# A minibinder against ribosome-binding factor A: edits at the interface

The starting design is a 91-residue helical minibinder that lies across strands, loops and helices of ribosome-binding factor A from Lactobacillus acidophilus. All structures and outcomes here are model predictions, with no experiment behind them.

Target sequence: MKHRVGRVEGEILRELTKILRKDIRDPRLSEVTITAVECTNDLSYATIYYSLLTEDAEKEKEVQEGLDKAKGMMRHLLGQTLTVYKVPELIFKRDNSVKYGSKIDRLIAEVKKQDAERASK

Starting binder sequence: SRTDARLARMEHLLRMVLERGNPHWEDIMEQLFDIAVRFGREHGVLGRMLDFMERWMRILFRIPAPDGRDPEARRALERYERLLRRLRAEQ

Computed backbone of the complex, before any changes:
């Protein structure tokens, strides 16, 4: 169950990314990054989590409104390329929380150490 | 600066991806790198964006194998490093 839905979620993420880059002309959406897709098991709904590279709260609201306005068109285009039997309704939610784990910090530190060692050669 | 702020936001997003253990981290990386290249070209700071991308590629491709020994991850990293070299040569 989870593996099949996970493949669909990945496909939706990739296809929506293409649609955002190629077919959506709204400049407010030019720097939207899709970070996750969560589908219901029956594919009725897909929650599309996105992040922004802007700090402006008003622009954040404009992006949400732009996505909500474009979601019908995006769903239509998605239906032309998906390999599943059903095209879910799209729900856009901003992805605005994160907690860093010690494993991730250690990986980052190791790469920074390797970069410093290369530079000192 | 505006470039520094953008890099900090992109780093924040990549840390979020890693923290969640997101199975689509490579797709997210590609989205951010496309944005970074566009920003770098628009603002005359492509070299800085490519440096950022190269650093984070090395971090992200250690997710499958922290010791760096996953052959698929290594091949993917090499492919992206070739892309970065092409982009640097176009400046």
């Amino acid at each position: 169950m989870k593996h099949r839905v996970g493949r669909v979620e990945g496909e939706i993420l990739r296809e929506l990314t293409k649609i955002l880059r190629k077919d959506i002309r709204d400049p407010r959406l030019s720097e939207v990054t899709i970070t996750a897709v969560e589908c219901t098991n029956d594919l009725s709904y897909a929650t599309i989590y996105y992040s922004l590279l802007t700090e402006d709260a008003e622009k954040e609201k404009e992006v949400q409104e732009g996505l909500d306005k474009a979601k019908g068109m995006m769903r239509h285009l998605l239906g032309q390329t998906l390999t599943v039997y059903k095209v879910p309704e799209l729900i856009f939610k901003r992805d605005n929380s994160v907690k860093y784990g010690s494993k991730i910090d250690r990986l980052i530190a190791e790469v920074k150490k390797q970069d410093a060692e290369r530079a000192s050669k | 600066s505006r470039t520094d702020a953008r890099l900090a936001r992109m780093e924040h997003l990549l840390r979020m991806v890693l923290e969640r253990g997101n199975p689509h981290w490579e797709d997210i990386m590609e989205q951010l790198f496309d944005i970074a290249v566009r920003f770098g070209r628009e603002h005359g700071v492509l070299g800085r964006m490519l440096d950022f991308m190269e650093r984070w590629m090395r971090i992200l491709f250690r997710i499958p194998a922290p010791d760096g020994r996953d052959p698929e991850a290594r091949r993917a990293l090499e492919r992206y490093e070739r892309l970065l070299r092409r982009l640097r040569a176009e400046q």

Binder helix 1 runs from the target's Glu31 and Leu53, past strand residues Thr33 and Ser51, to the loop around Tyr100. The binder loop that follows meets target Gly10, Leu13 and Thr35. Helix 2 lies along the target strand from Thr33 to Thr35 and the helix bearing Thr17, while helix 3 rests against target Ile108 and Val111.

Each step makes one edit to the reference, meaning the best design so far.

## Step 1: L32I

Binder Leu32, in helix 2, packs against target Thr33. With isoleucine in its place, predicted affinity is essentially unchanged, and the reference stands. Ile32 only grazes Thr33, which suggests that close packing at this spot contributes little.

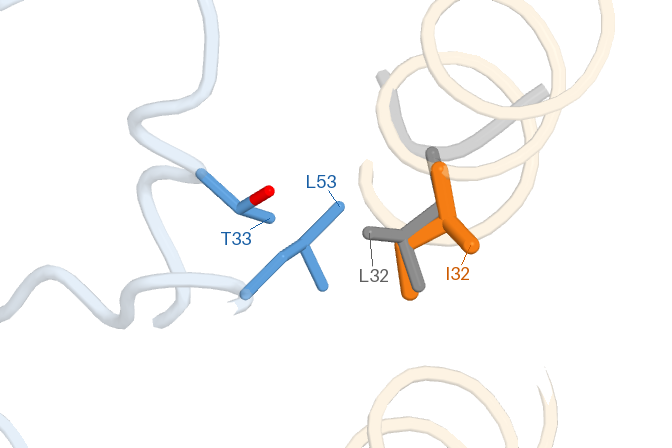
L32I beside target Thr33 and Leu53, with the old side chain in gray, the new one in orange and target residues in blue. Dashes in these pictures mark polar contacts in a single prediction; some don't hold up in repeat predictions, and the text doesn't count them.

## Step 2: M10R

Met10 in binder helix 1 rests on Leu53, in a target loop. The arginine variant underperforms in silico and is dropped. It has no reliable pose, so its contacts are unknown. A charged group is plausibly a poorer partner for leucine than methionine's flexible, nonpolar chain.

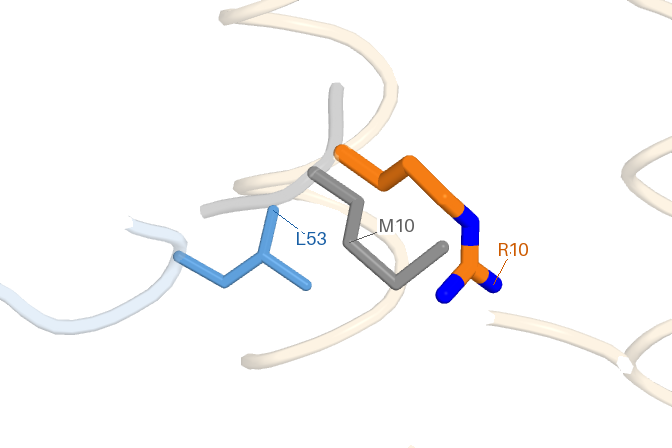
M10R shown with target Leu53.

## Step 3: L13M

This edit puts methionine at the binder's Leu13, a helix 1 residue lying on target Thr33 and Ser51. The two designs are about level by the score, so leucine stays.

Met13 keeps the same partners, although binder Leu18 loses touch with target Ile104, and binder Leu32 with Thr33. The site seems to accept either nonpolar side chain.

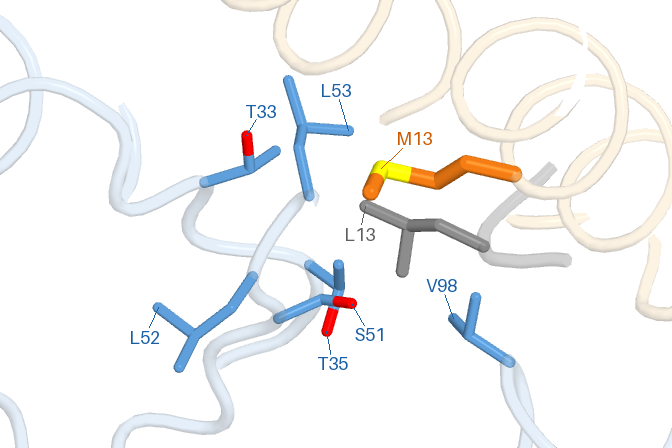
L13M among target Thr33, Thr35, Ser51 and Leu53.

## Step 4: D27L

Asp27, early in binder helix 2, packs against Leu13 and Arg14 on a target helix. Leucine performs about as well in silico and is not adopted.

Leu27 touches the same residues, while binder Glu19 loses its packing on target Lys99, and binder His24 on target Leu13. The aspartate's charge appears dispensable despite the nearby arginine, but a nonpolar group of similar size brings no net gain.

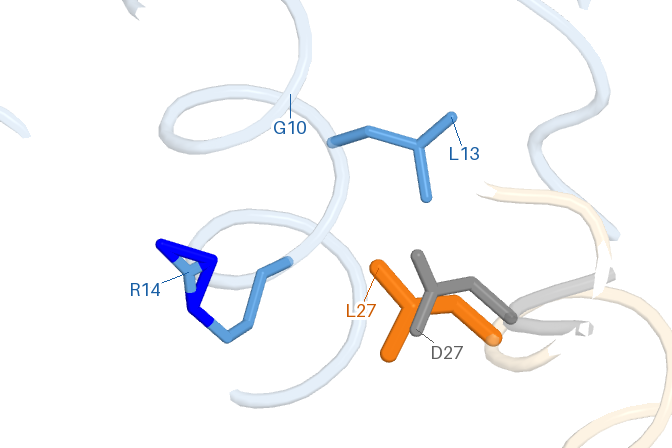
D27L facing target Gly10, Leu13 and Arg14.

## Step 5: R6F

Near the start of helix 1, binder Arg6 forms a salt bridge with target Glu31 and packs on Leu53. Changing it to phenylalanine lowers predicted affinity, and arginine is retained.

The variant cannot be placed with confidence. An aromatic ring could in principle cover Leu53, but it cannot pair with the glutamate, which may account for the loss.

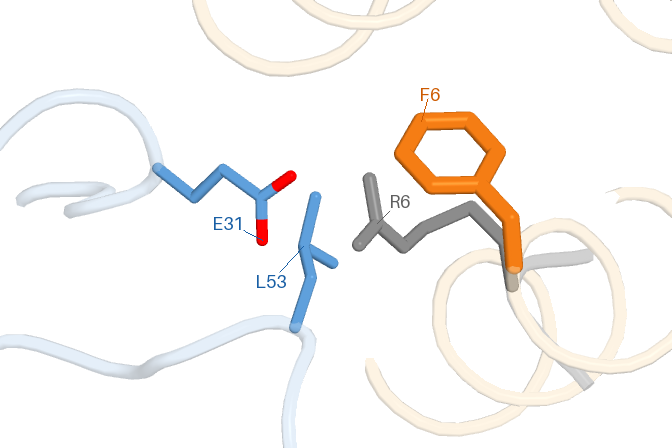
R6F near target Glu31 and Leu53.

## Step 6: D27S

Serine now replaces binder Asp27, which lies against target Leu13 and Arg14. Predicted affinity is much higher, and this design becomes the reference.

Ser27 makes only glancing contact with target Leu13 and Thr17. Elsewhere, binder His12 gains a hydrogen bond to target Ser97, and binder Arg20 packs on Val98. Since leucine also removed the charge without benefit, serine's small size is the likelier cause. It may let helix 2 settle more comfortably against the target helix.

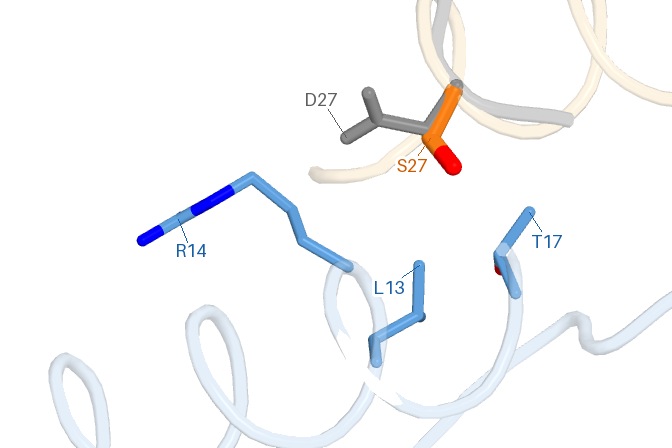
D27S beside target Leu13, Arg14 and Thr17.

## Step 7: R6Q

Binder Arg6, the partner of target Glu31 and Leu53, is changed to glutamine. The result is far inferior by the score and is discarded.

No dependable pose emerges. Glutamine is polar, but it is shorter than arginine and neutral. Taken with R6F, this points to the positive charge, and perhaps the reach, as what Arg6 supplies.

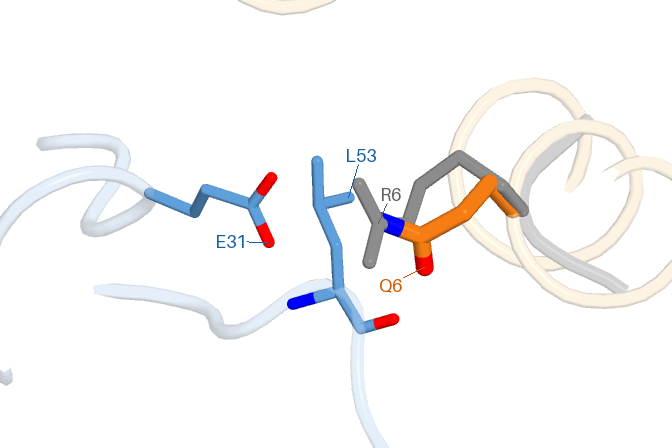
R6Q, with the variant laid onto the earlier design's pose, near target Glu31 and Leu53.

## Step 8: H24L

His24 sits in the binder loop between helices 1 and 2, touching target Leu13. With leucine there, the design underperforms by a wide margin in silico, so the reference is unchanged.

Leu24 packs on both Gly10 and Leu13 of the target, and distant contacts shift. Binder His12 trades its hydrogen bond with Ser97 for packing on Val98, and Met16 gains target Thr35 and Asp95. Binder Arg20 and Ile59 lose Val98 and Leu107, respectively. These changes do not readily explain so large a drop, though a flat ring may suit the site better than a branched chain.

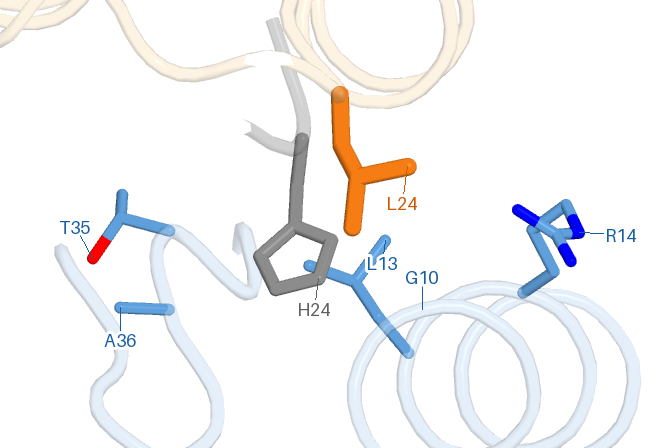
H24L with target Gly10, Leu13, Arg14, Thr35 and Ala36.

## Step 9: Q31H

Gln31 in binder helix 2 hydrogen-bonds to target Thr17 and the backbone of Ile34, and packs on Thr17 and Thr33. Histidine gives a much lower predicted affinity and is rejected.

The modelled pose is too uncertain to interpret. Glutamine's flexible amide can link the target's helix and strand, and a shorter, stiffer side chain probably cannot reproduce that geometry.

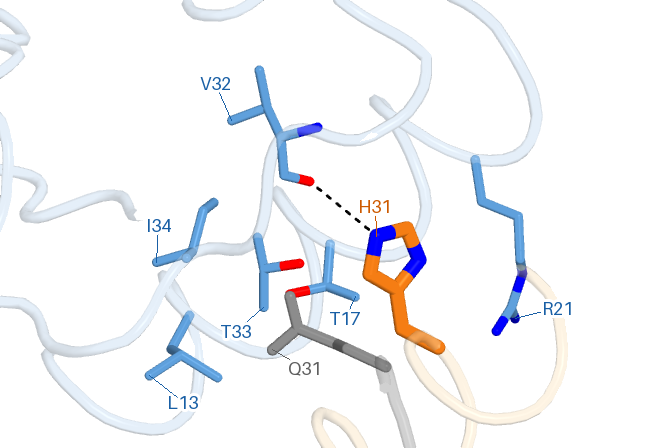
Q31H among target Thr17, Arg21, Val32, Thr33 and Ile34.

## Step 10: M16S

In the reference, Met16 of binder helix 1 packs on target loop residues Ser97 and Val98. Serine at this position outperforms it in silico, and the edit is carried forward alongside D27S.

Ser16 scarcely reaches Val98. The His12 and Arg20 contacts gained in step 6 disappear, as does binder Ile59's packing on target Leu107. Lost contacts do not explain a gain, but one possibility is that methionine crowds the target loop and serine gives it room.

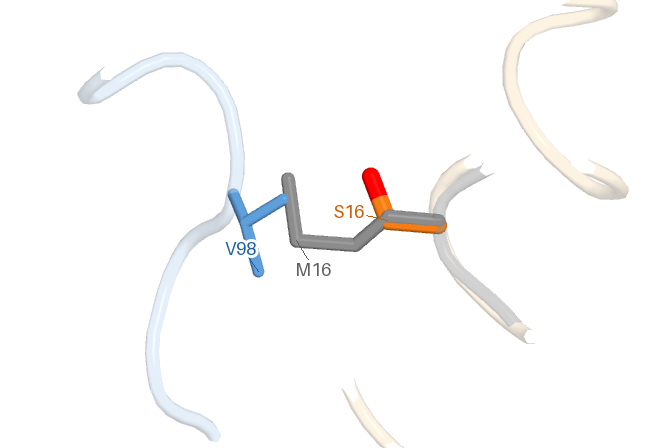
M16S next to target Val98, with the old binder laid onto the new pose.

## Step 11: I28H

Binder Ile28, in helix 2, packs on Thr35 of the target strand. Histidine makes the design markedly inferior by the score, and isoleucine stays.

There is no trustworthy pose to inspect. Isoleucine offers compact nonpolar surface to the threonine, and a polar ring probably fits that space poorly.

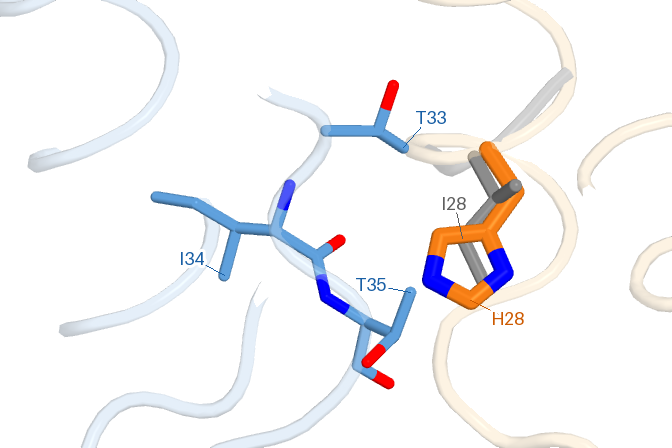
I28H, with the variant laid onto the earlier design's pose, over target Thr33, Ile34 and Thr35.

## Step 12: Q31H

Histidine is tried at position 31 on the reference that now carries Ser16. Here binder Gln31 packs on target Thr17, Thr33 and Ile34, with hydrogen bonds to Thr17 and the Ile34 backbone. Predicted affinity again falls steeply, and glutamine is kept.

This time a pose is available. His31 packs on target Thr17, Arg21 and Thr33 and bonds to the backbone of Val32, giving up glutamine's hydrogen bonds. The new bond apparently cannot substitute for the link between helix and strand.

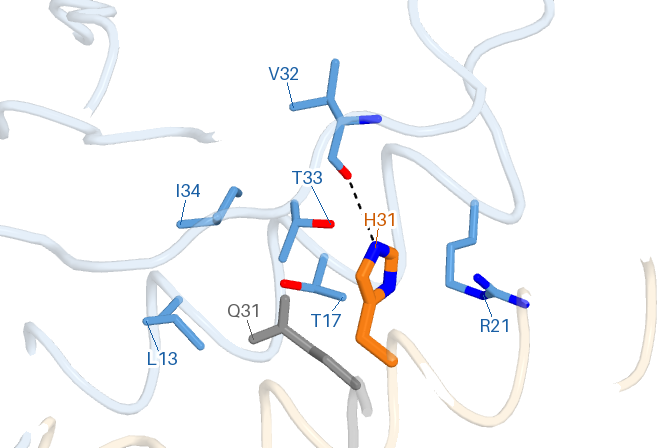
Q31H on the Ser16 background, with target Thr17, Arg21, Val32, Thr33 and Ile34.

## Step 13: H24E

Glutamate takes the place of His24, the binder loop residue resting on target Leu13. The variant underperforms in silico and is set aside.

Glu24 still packs on Leu13 and adds a salt bridge to target Arg14. That pairing may not repay the cost of bringing a charge against a nonpolar side chain. Like leucine, glutamate also lacks a ring.

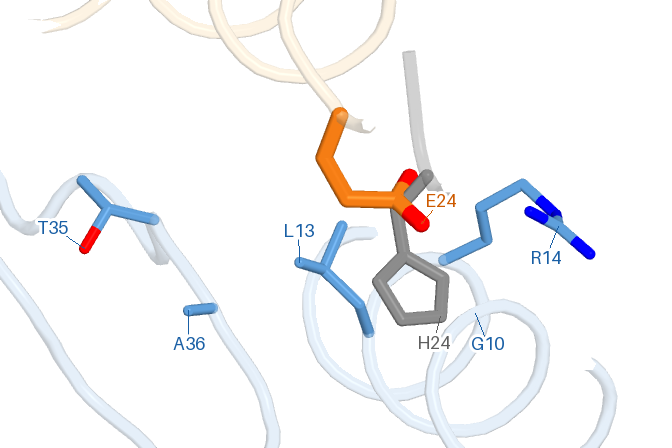
H24E with target Gly10, Leu13, Arg14, Thr35 and Ala36.

## Step 14: H24Y

The same binder histidine, still against target Leu13, is changed to tyrosine. This design is superior by the score and takes over as the reference.

Tyr24 keeps the Leu13 contact and extends to Ala36 on the target strand. Across the substitutions tried here, the simplest reading is that the site prefers an aromatic ring, and the larger one spans helix and strand.

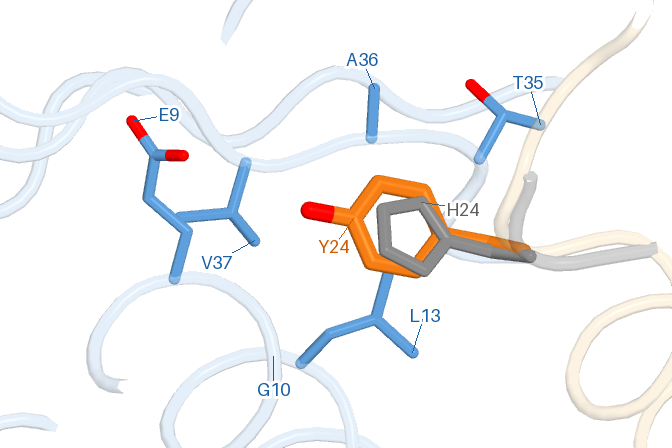
H24Y near target Gly10, Leu13, Thr35, Ala36 and Val37, with the old binder laid onto the new pose.

## Step 15: R9K

Arg9 in binder helix 1 hydrogen-bonds to the backbone of target Leu52 and Thr54, packs on Leu53 and Glu55, and forms a salt bridge with Glu55. Lysine leaves predicted affinity about where it was, so the reference keeps arginine.

Lys9 retains the salt bridge and packs along Leu53, Thr54 and Glu55, without the backbone bonds. A long, positive side chain seems sufficient here.

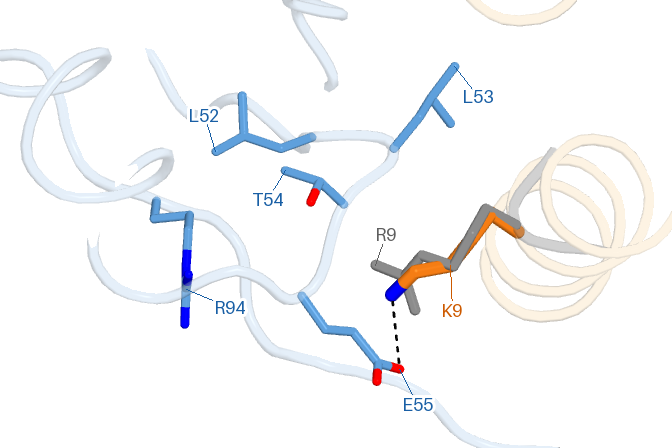
R9K along target Leu52, Leu53, Thr54 and Glu55.

## Step 16: D34A

Asp34, in binder helix 2, just brushes target Arg21. With alanine, predicted affinity is lower, and the edit is not kept.

Ala34 has no persistent target contact. In helix 3, binder Arg62 gains packing on target Leu107, while binder Arg58 comes close to the like-charged Arg118 of the target. That repulsion may contribute, as may the loss of a loose attraction between Asp34 and Arg21.

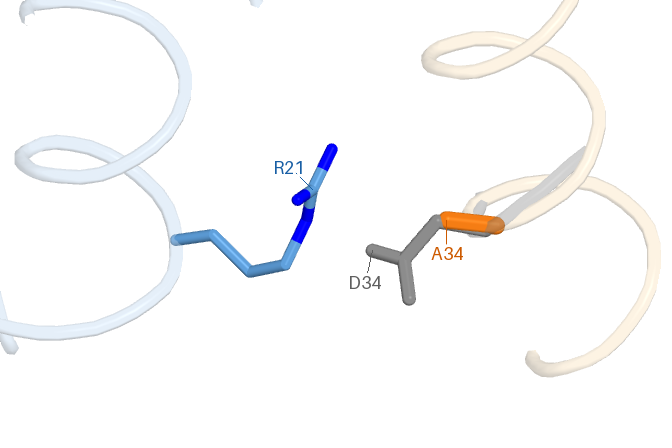
D34A opposite target Arg21.

## The final design

The best design is the reference from step 14, which carries D27S, M16S and H24Y. It far outperforms the starting design in silico, and its interface is predicted with confidence. In this model, binder Ser16 hydrogen-bonds to the backbone of target Ser97.

Final binder sequence: SRTDARLARMEHLLRSVLERGNPYWESIMEQLFDIAVRFGREHGVLGRMLDFMERWMRILFRIPAPDGRDPEARRALERYERLLRRLRAEQ

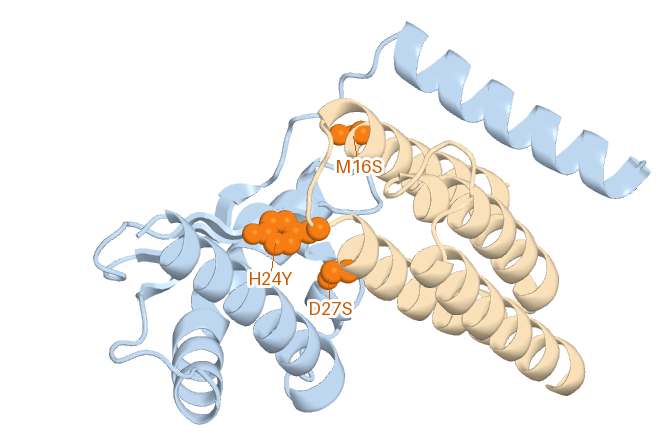
The final complex, with the target in pale blue, the binder in pale orange and the side chains changed by M16S, H24Y and D27S as orange spheres.

## What this target wants from a binder

Around the target's Glu31, Leu53 and Glu55, the predictions favor arginine at binder position 6, arginine or lysine at 9, and nonpolar methionine at 10. Along the target strand, they favor Ile28 on Thr35 and Gln31 bonded to the Ile34 backbone beside Thr17. Binder position 13 tolerates leucine or methionine, and position 32 leucine or isoleucine. The final model also has binder Arg15, Leu18, Glu19, Ile59 and Arg62 engaging the target from Lys99 to Gln114, but these positions were never varied.

The predicted gains come from an aromatic tyrosine at binder position 24, covering target Leu13 and Ala36, and from small serines at 27 and 16, facing the target's Leu13 helix and Ser97 loop. The predictions argue against neutral replacements for Arg6, arginine at 10, leucine or glutamate at 24, histidine at 28 or 31, and trimming Asp34 to alanine. They favor a side chain whose size and shape suit its site over one that merely adds a contact.